A helical tyrosine, surrounded by several binder side chains, marks this site on an archaeal DNA-binding protein. The binder is a nanobody, and both chains are numbered sequentially, without an antibody scheme. All structures and binding effects here are model predictions and may differ from experiment.

Target: MAPEDEGGEEAQDPRQRLYQQRMQQLQMEMKKKELLRRMLSDPAYERMMNVRLSNPELYEKVVQSLAYVAQSGKRMDKISDGQLYSLLGKMTEKRETSIEFRRK

Starting nanobody: QVQLQESGGGLVQAGGSLRLSCAASGSTSSINLMGWYRQAPGKEREFVAGILPGDLTLYADSVKGRFTISRDNDTVYLQMNSLKPEDTAVYYCAALVVLGLSGGNSKSYWGQGTQVTVSS

Predicted starting complex, target first:
């Protein structure tokens, strides 16, 4: 039986399309959490889970920055909670995500 | 728009040192990460070192203890000590700008690359 004679995948139940979208979102979140577990110490990971709930924009900014670093697959030391805390402090200053600016 | 200009590459004997520089210009206040990648002939580009806000430095295990990344304003440096022939590659400076806070809204900028050759 040829799959294209079944009315195509475009005729699927809208609930099935919603389910597939939700599964994709869950897979994306799993990948983000996997990244954070690889790169963060346990206390830093827990801090990021709180950040995810309280400041999702900051969560995404950290995730994107770390994903960029991790894309080559090279092993690195985990980021400590103290290092993460300093990173978050610098990133929460609006319009000043630049690295060099104010302390001088 | 961010522009990156590398310098400092060259030929050095094994055990020697080099210092790479990367000057950023343009809209540099929006940079979230600066760092160095390298690509040897026939290999994929790989992360070497990066610097994030709060002076968080990250290193690939293969260079840890030998390379040091640092920043002074819009210029990032890579001090490379105890160089090995395996470090031979084109080194690229990179900058990441997160344009929005939605996933996938980021842009990377790359320099032209500077050749580092370590002879045995």
């Amino acid at each position: 039986m040829a799959p294209e004679d079944e009315g195509g995948e475009e005729a699927q139940d809208p609930r099935q399309r919603l389910y597939q979208q939700r599964m994709q979102q869950l897979q994306m979140e799993m990948k983000k959490k996997e990244l954070l577990r690889r790169m963060l110490s346990d206390p830093a990971y827990e801090r990021m889970m709180n950040v995810r709930l309280s400041n999702p924009e900051l969560y995404e900014k950290v995730v994107q920055s770390l994903a960029y670093v991790a894309q080559s697959g090279k092993r690195m030391d985990k980021i400590s909670d103290g290092q993460l805390y300093s990173l978050l402090g610098k990133m929460t200053e609006k319009r000043e995500t630049s690295i060099e600016f104010r302390r001088k | 728009q961010v522009q990156l200009q590398e310098s400092g590459g060259g030929l050095v004997q094994a055990g020697g040192s080099l210092r790479l520089s990367c000057a950023a210009s343009g809209s540099t206040s929006s940079i979230n990460l600066m760092g160095w990648y390298r690509q040897a002939p026939g290999k994929e580009r790989e992360f070497v070192a990066g610097i994030l806000p709060g002076d968080l430095t990250l290193y690939a295990d293969s260079v840890k203890g030998r390379f040091t990344i640092s920043r002074d304003n819009d210029t990032v440096y890579l001090q490379m000590n105890s160089l090995k022939p395996e470090d031979t590659a084109v080194y690229y400076c990179a900058a990441l700008v997160v344009l929005g806070l939605s996933g996938g809204n980021s842009k990377s900028y790359w320099g032209q690359g500077t050749q580092v050759t370590v002879s045995s």

That tyrosine, target Y68, initially meets binder L33, Y37, A94, L96 and S108. The binder's CDR2 loop covers a largely hydrophobic patch, while framework residues E46 and K64 form salt bridges with target K74 and D77. Every substitution is made in the nanobody, and each trial is compared with the running best, initially the starting design.

## Trial 1: T28I, L101F

T28I changes a CDR1 residue without steady contact, and L101F replaces a CDR3 leucine lying against target E57 and K61. The pair is predicted to be tolerated, without gain, and is not kept. F101 retains only the E57 contact, so the ring appears to add little.

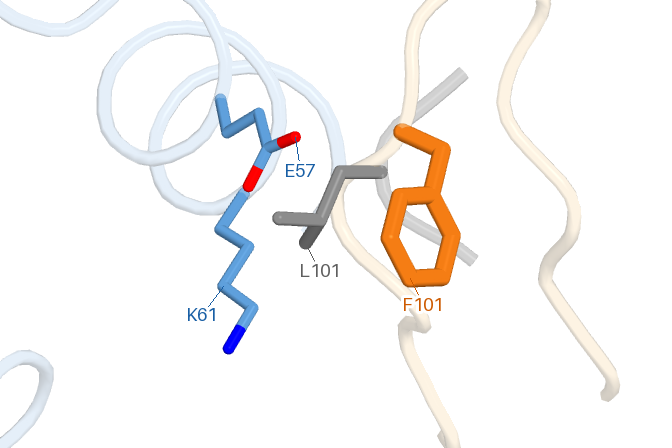
L101F near target E57 and K61, with the old side chain gray, the new one orange and target residues blue. Here and below, any dashes link polar atoms that lie close in one sampled model; a bond that most other predictions lack is treated as absent in the text.

## Trial 2: V97I, G103P, S108D

In CDR3, V97 has no lasting contact, G103 grazes target E60 and Q64, and S108 rests on target Y68. Predicted affinity is about unchanged, and the running best stays. P103 reaches target M28, D108 hydrogen-bonds to Y68, and the backbone of binder G100 bonds to Q64. Binder A94 loses its Y68 contact, perhaps offsetting these gains.

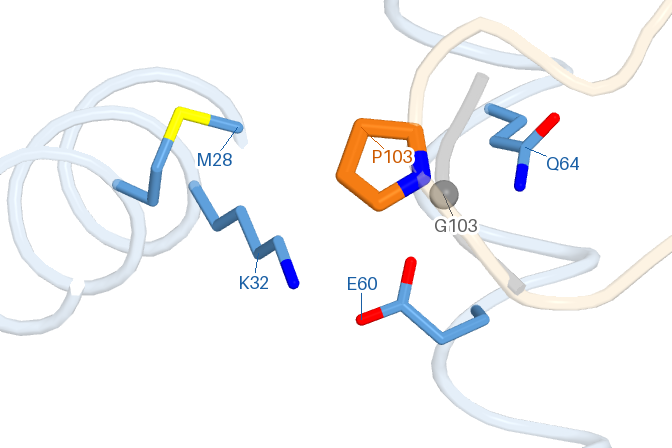
G103P with target M28, K32, E60 and Q64.

## Trial 3: S29D, L52D, D55W

S29 in CDR1 and D55 in CDR2 lack steady contacts, while L52 in CDR2 brushes target S65, L66 and L87. The substitutions are predicted to be severely damaging. No reliable binding pose emerges. Placing aspartate's charge beside two leucines may be costly, although the bulky tryptophan could also contribute.

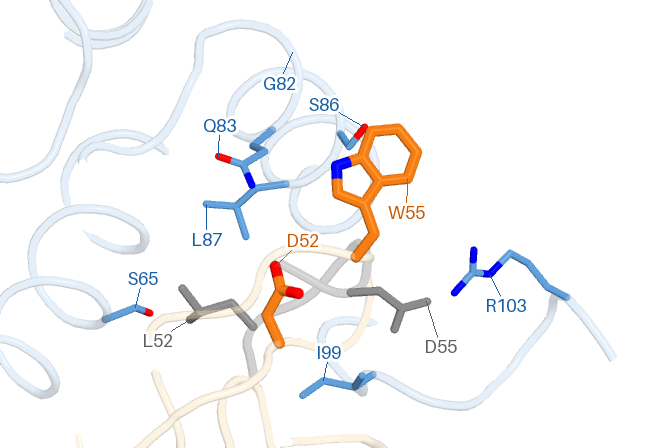
D55W and L52D, overlaid on the earlier design's pose, with target S65, Q83, S86 and L87.

## Trial 4: P53T, G100T

P53 in CDR2 sits against target L87, K90 and M91, and G100 in CDR3 skims target Q64. The changes are predicted to be harmless but are not carried forward. T53 keeps only M91, T100 meets target K61, and the backbone of binder G104 bonds to Q64, while binder L101 leaves target E57. Gains and losses plausibly cancel.

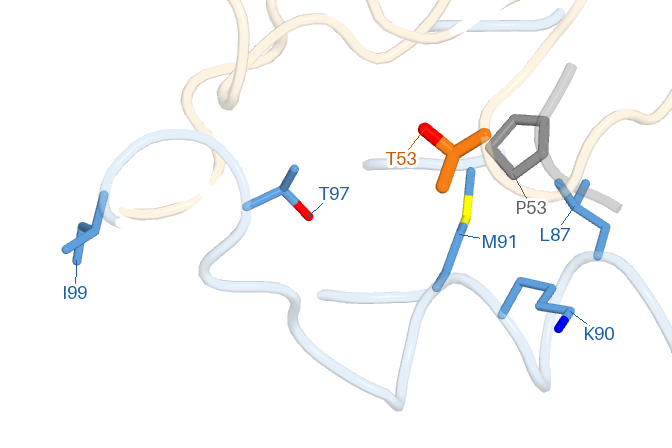
P53T with target L87, K90 and M91.

## Trial 5: D55W, Y59W, S106Q

D55 has no steady partner, Y59 in CDR2 lightly touches target R75 and M76, and S106 in CDR3 grazes target Q64. The variant scores far below the running best. Its placement is too uncertain for contacts to explain the drop. D55W is shared with trial 3, making it a suspect, but it is not tested alone.

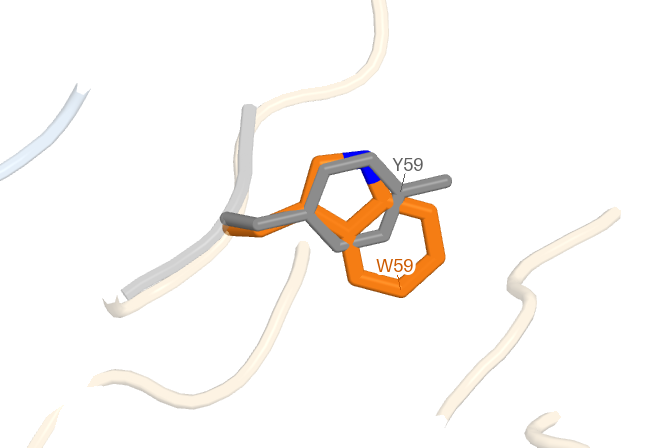
Y59W, with no target residue close enough to be drawn.

## Trial 6: P53I, S106N

Isoleucine replaces the proline lying on target L87, K90 and M91, and asparagine replaces the serine near target Q64. Predicted affinity decreases, and no dependable pose is found. Since threonine was tolerated at position 53, proline itself seems dispensable. Isoleucine's greater bulk or S106N may be responsible.

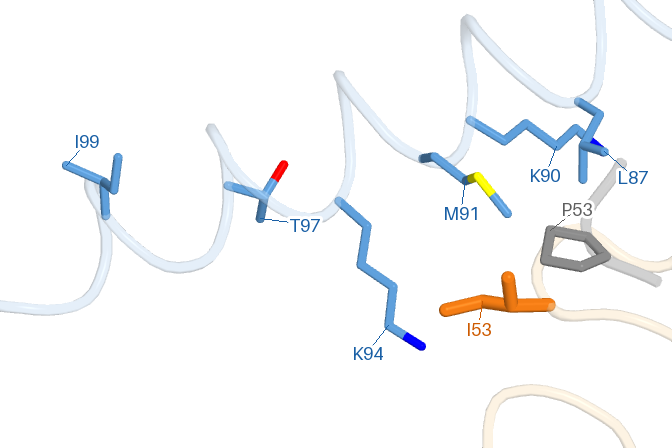
P53I with target L87, K90, M91 and K94.

## Trial 7: S29V, L33P, D55P

Of the three replaced residues, only L33 in CDR1 has steady contacts, with target Y68 and V69. The set is predicted to destabilize the complex greatly. The binding geometry is unresolved, but two prolines could distort the backbone, and L33P also removes a leucine from the center of the interface.

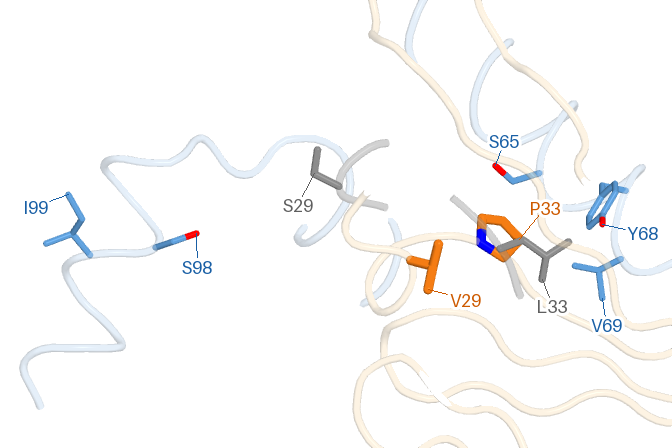
L33P and S29V with target S65, Y68, V69, S98 and I99.

## Trial 8: L58I, S108R

L58 in CDR2 fits against target V69 and I79, and S108 touches target Y68. This pair is predicted to be harmful. The nanobody cannot be placed with confidence. Isoleucine branches closer to the backbone and may fit the patch poorly, or the long arginine may crowd Y68.

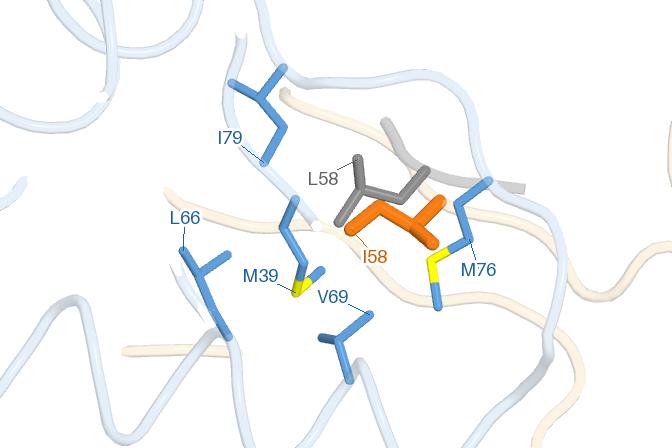
L58I among target M39, L66, V69, M76 and I79.

## Trial 9: L96R, L101Y

Both leucines lie in CDR3, L96 against target Y68 and L101 against target E57 and K61. The variant scores below the running best and has no trustworthy pose. An aromatic residue at 101 was tolerated in trial 1, so a charge replacing hydrophobic packing at 96 is the likelier cause.

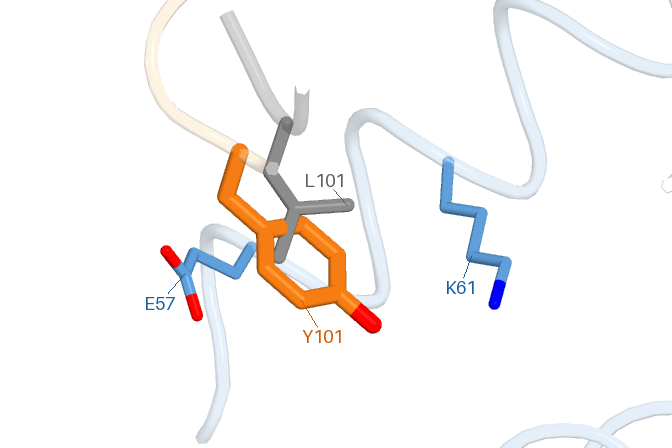
L101Y with target E57 and K61.

## Trial 10: L58A, L101P

L58A shortens the side chain touching target V69 and I79, and L101P replaces the one touching target E57 and K61. Predicted affinity decreases sharply. New contacts cannot be assigned, but alanine may leave a hydrophobic gap, and proline may restrict CDR3.

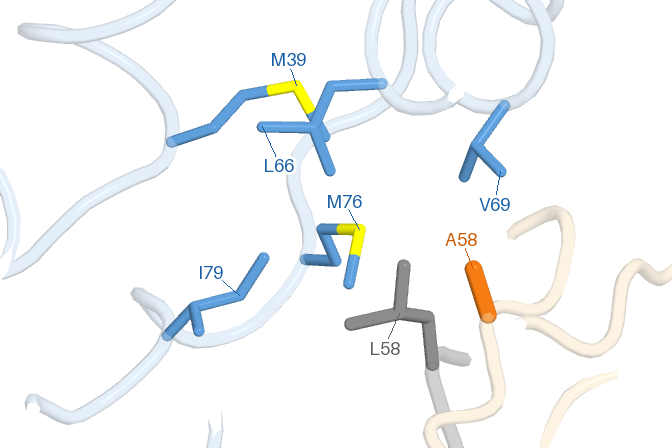
L58A among target M39, L66, V69, M76 and I79.

## Trial 11: G54R, L56P, S102A

In CDR2, G54 grazes target S86 and K90, and L56 rests on target I79, Q83 and L87. S102 in CDR3 just reaches target Q64. The combination is predicted to be very harmful, leaving no convincing pose. Arginine may be repelled by K90, while proline could bend the loop and forfeit the leucine's packing.

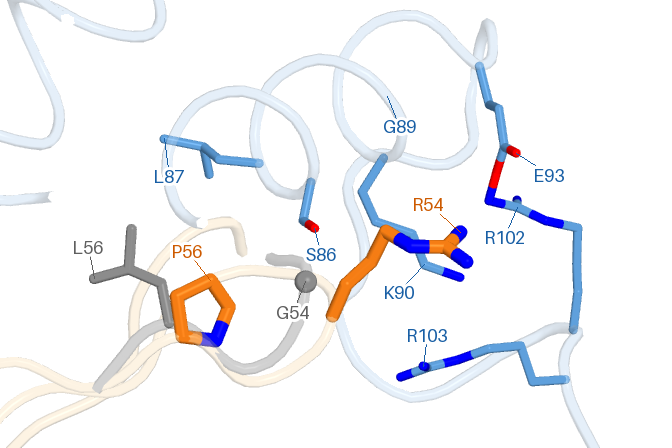
L56P and G54R, overlaid on the earlier design's pose, with target S86, L87 and K90.

## Trial 12: N32D, G54A, L101S

N32 in CDR1 brushes target K61 and S65, G54 skims target S86 and K90, and L101 lies on target E57 and K61. The set is predicted to be advantageous and becomes the running best. D32 forms a salt bridge with K61, A54 sets its methyl against S86, and S101 keeps the E57 contact. Charge pairing and closer packing are plausible contributors, though neither is isolated.

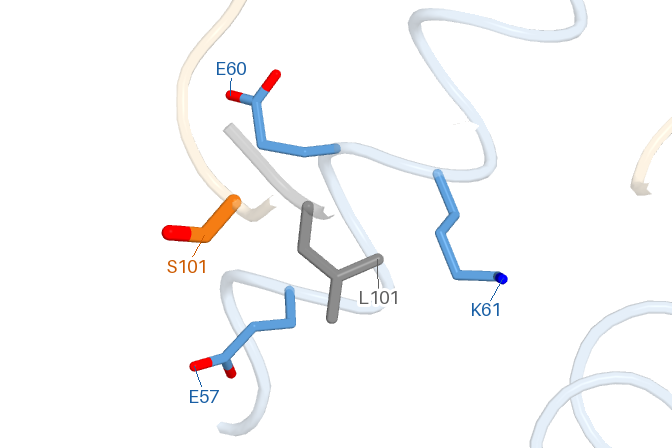
L101S with target E57, E60 and K61.

## Trial 13: S106Y, S108D

Two CDR3 serines change: S106, which grazes target Q64, and S108, which touches target Y68. The pair is predicted to stabilize the complex and is carried forward. Y106 lies against Y68, and D108 both touches and hydrogen-bonds to it. Binder D32 gains a salt bridge with target K94, while binder Y37 loses its bond to the Y68 backbone and binder S101 leaves target E57. Fuller enclosure of Y68 may explain the gain. The trial 2 variant carried S108D without benefit, hinting that Y106 or the combination matters.

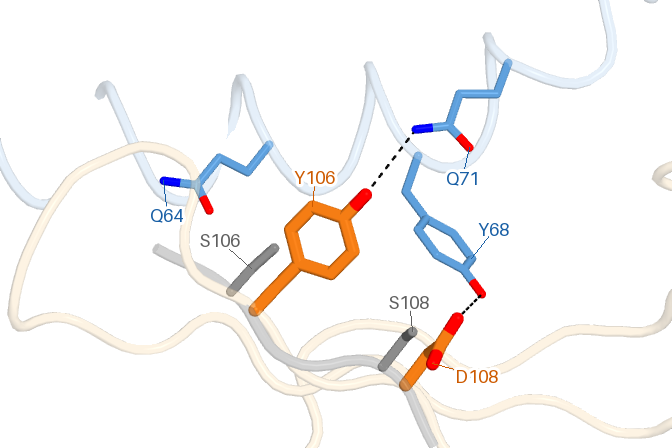
S106Y and S108D with target Q64, Y68 and Q71.

## Trial 14: L52F, L58Y

Aromatic rings replace L52, which brushes target S65, L66 and L87, and L58, which sits on target V69 and I79. The result is predicted to be highly damaging. No pose is well supported, and the patch may lack room for one or both rings.

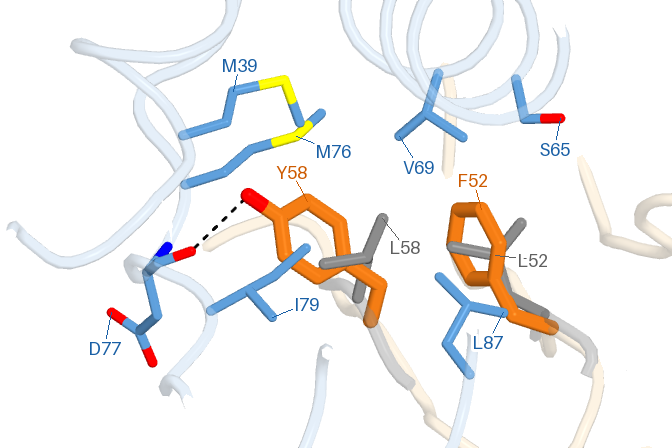
L58Y and L52F with target S65, V69, M76, I79 and L87.

## Trial 15: S30E, Y59F, L96I

S30 in CDR1 skims target K94, Y59 grazes target R75 and M76, and L96 now rests on target S65 and Y68. The variant scores far below the running best. E30 has no steady contact, F59 keeps the same light ones, and I96 retains Y68 but loses S65. These modest changes do not explain so large a drop.

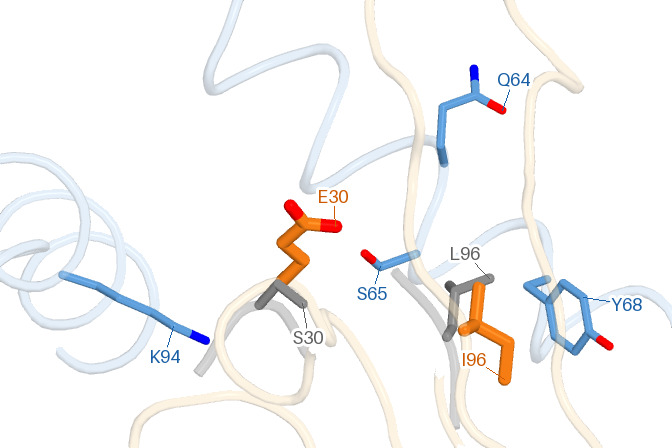
L96I and S30E with target Q64, S65, Y68 and K94.

## Trial 16: G104T, N105S

G104 and N105 in CDR3 both touch target Q64 only lightly. The substitutions are predicted to be neutral and are not kept. T104 grazes target M28 and Q64, S105 has no steady partner, and binder Y106 gains contact with Q64. Both changed positions appear peripheral.

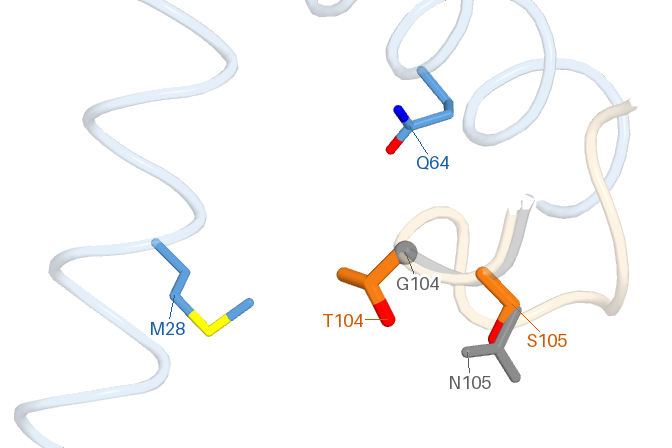
G104T and N105S with target M28 and Q64.

## The resulting design

The overall best is the trial 13 design, carrying N32D, G54A, L101S, S106Y and S108D. It scores far above the starting nanobody, and its interface is predicted with moderate confidence.

Final nanobody: QVQLQESGGGLVQAGGSLRLSCAASGSTSSIDLMGWYRQAPGKEREFVAGILPADLTLYADSVKGRFTISRDNDTVYLQMNSLKPEDTAVYYCAALVVLGSSGGNYKDYWGQGTQVTVSS

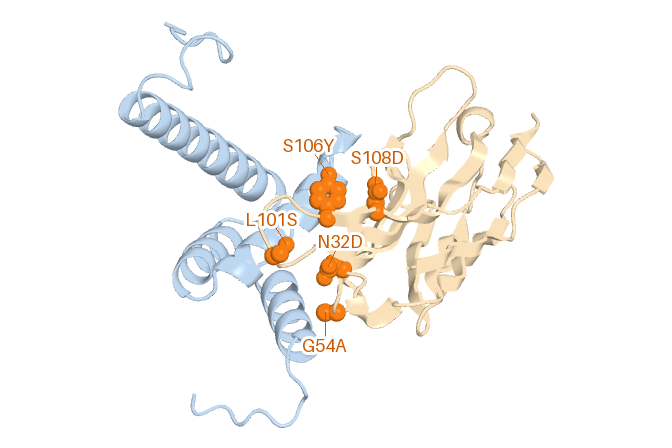
The whole final complex, with the target pale blue, the binder pale orange and side chains that differ from the start as orange spheres.

## What the target wants

The predictions favor enclosing target Y68 with binder leucines at 33 and 96, tyrosines at 37 and 106, and a hydrogen-bonding aspartate at 108. They also favor an acid at 32, facing target K61 and K94, and a small residue at 54, though these benefits are inferred from grouped substitutions.

Binder F47, P53, L56 and L58 cover the hydrophobic surface formed by target V69, M76, I79, L87 and M91. Binder E46, D61 and K64 hold the target loop from K74 to D77 through salt bridges and a backbone hydrogen bond, but no trial varies them.

The predictions favor keeping leucine at binder positions 52, 58 and 96, where every replacement belongs to a lower-scoring variant. The same caution applies to proline at 33, 55, 56 or 101, tryptophan at 55, arginine at 54 or 108, and replacement of Y59. The CDR3 stretch from 100 to 105 otherwise appears the most open to change.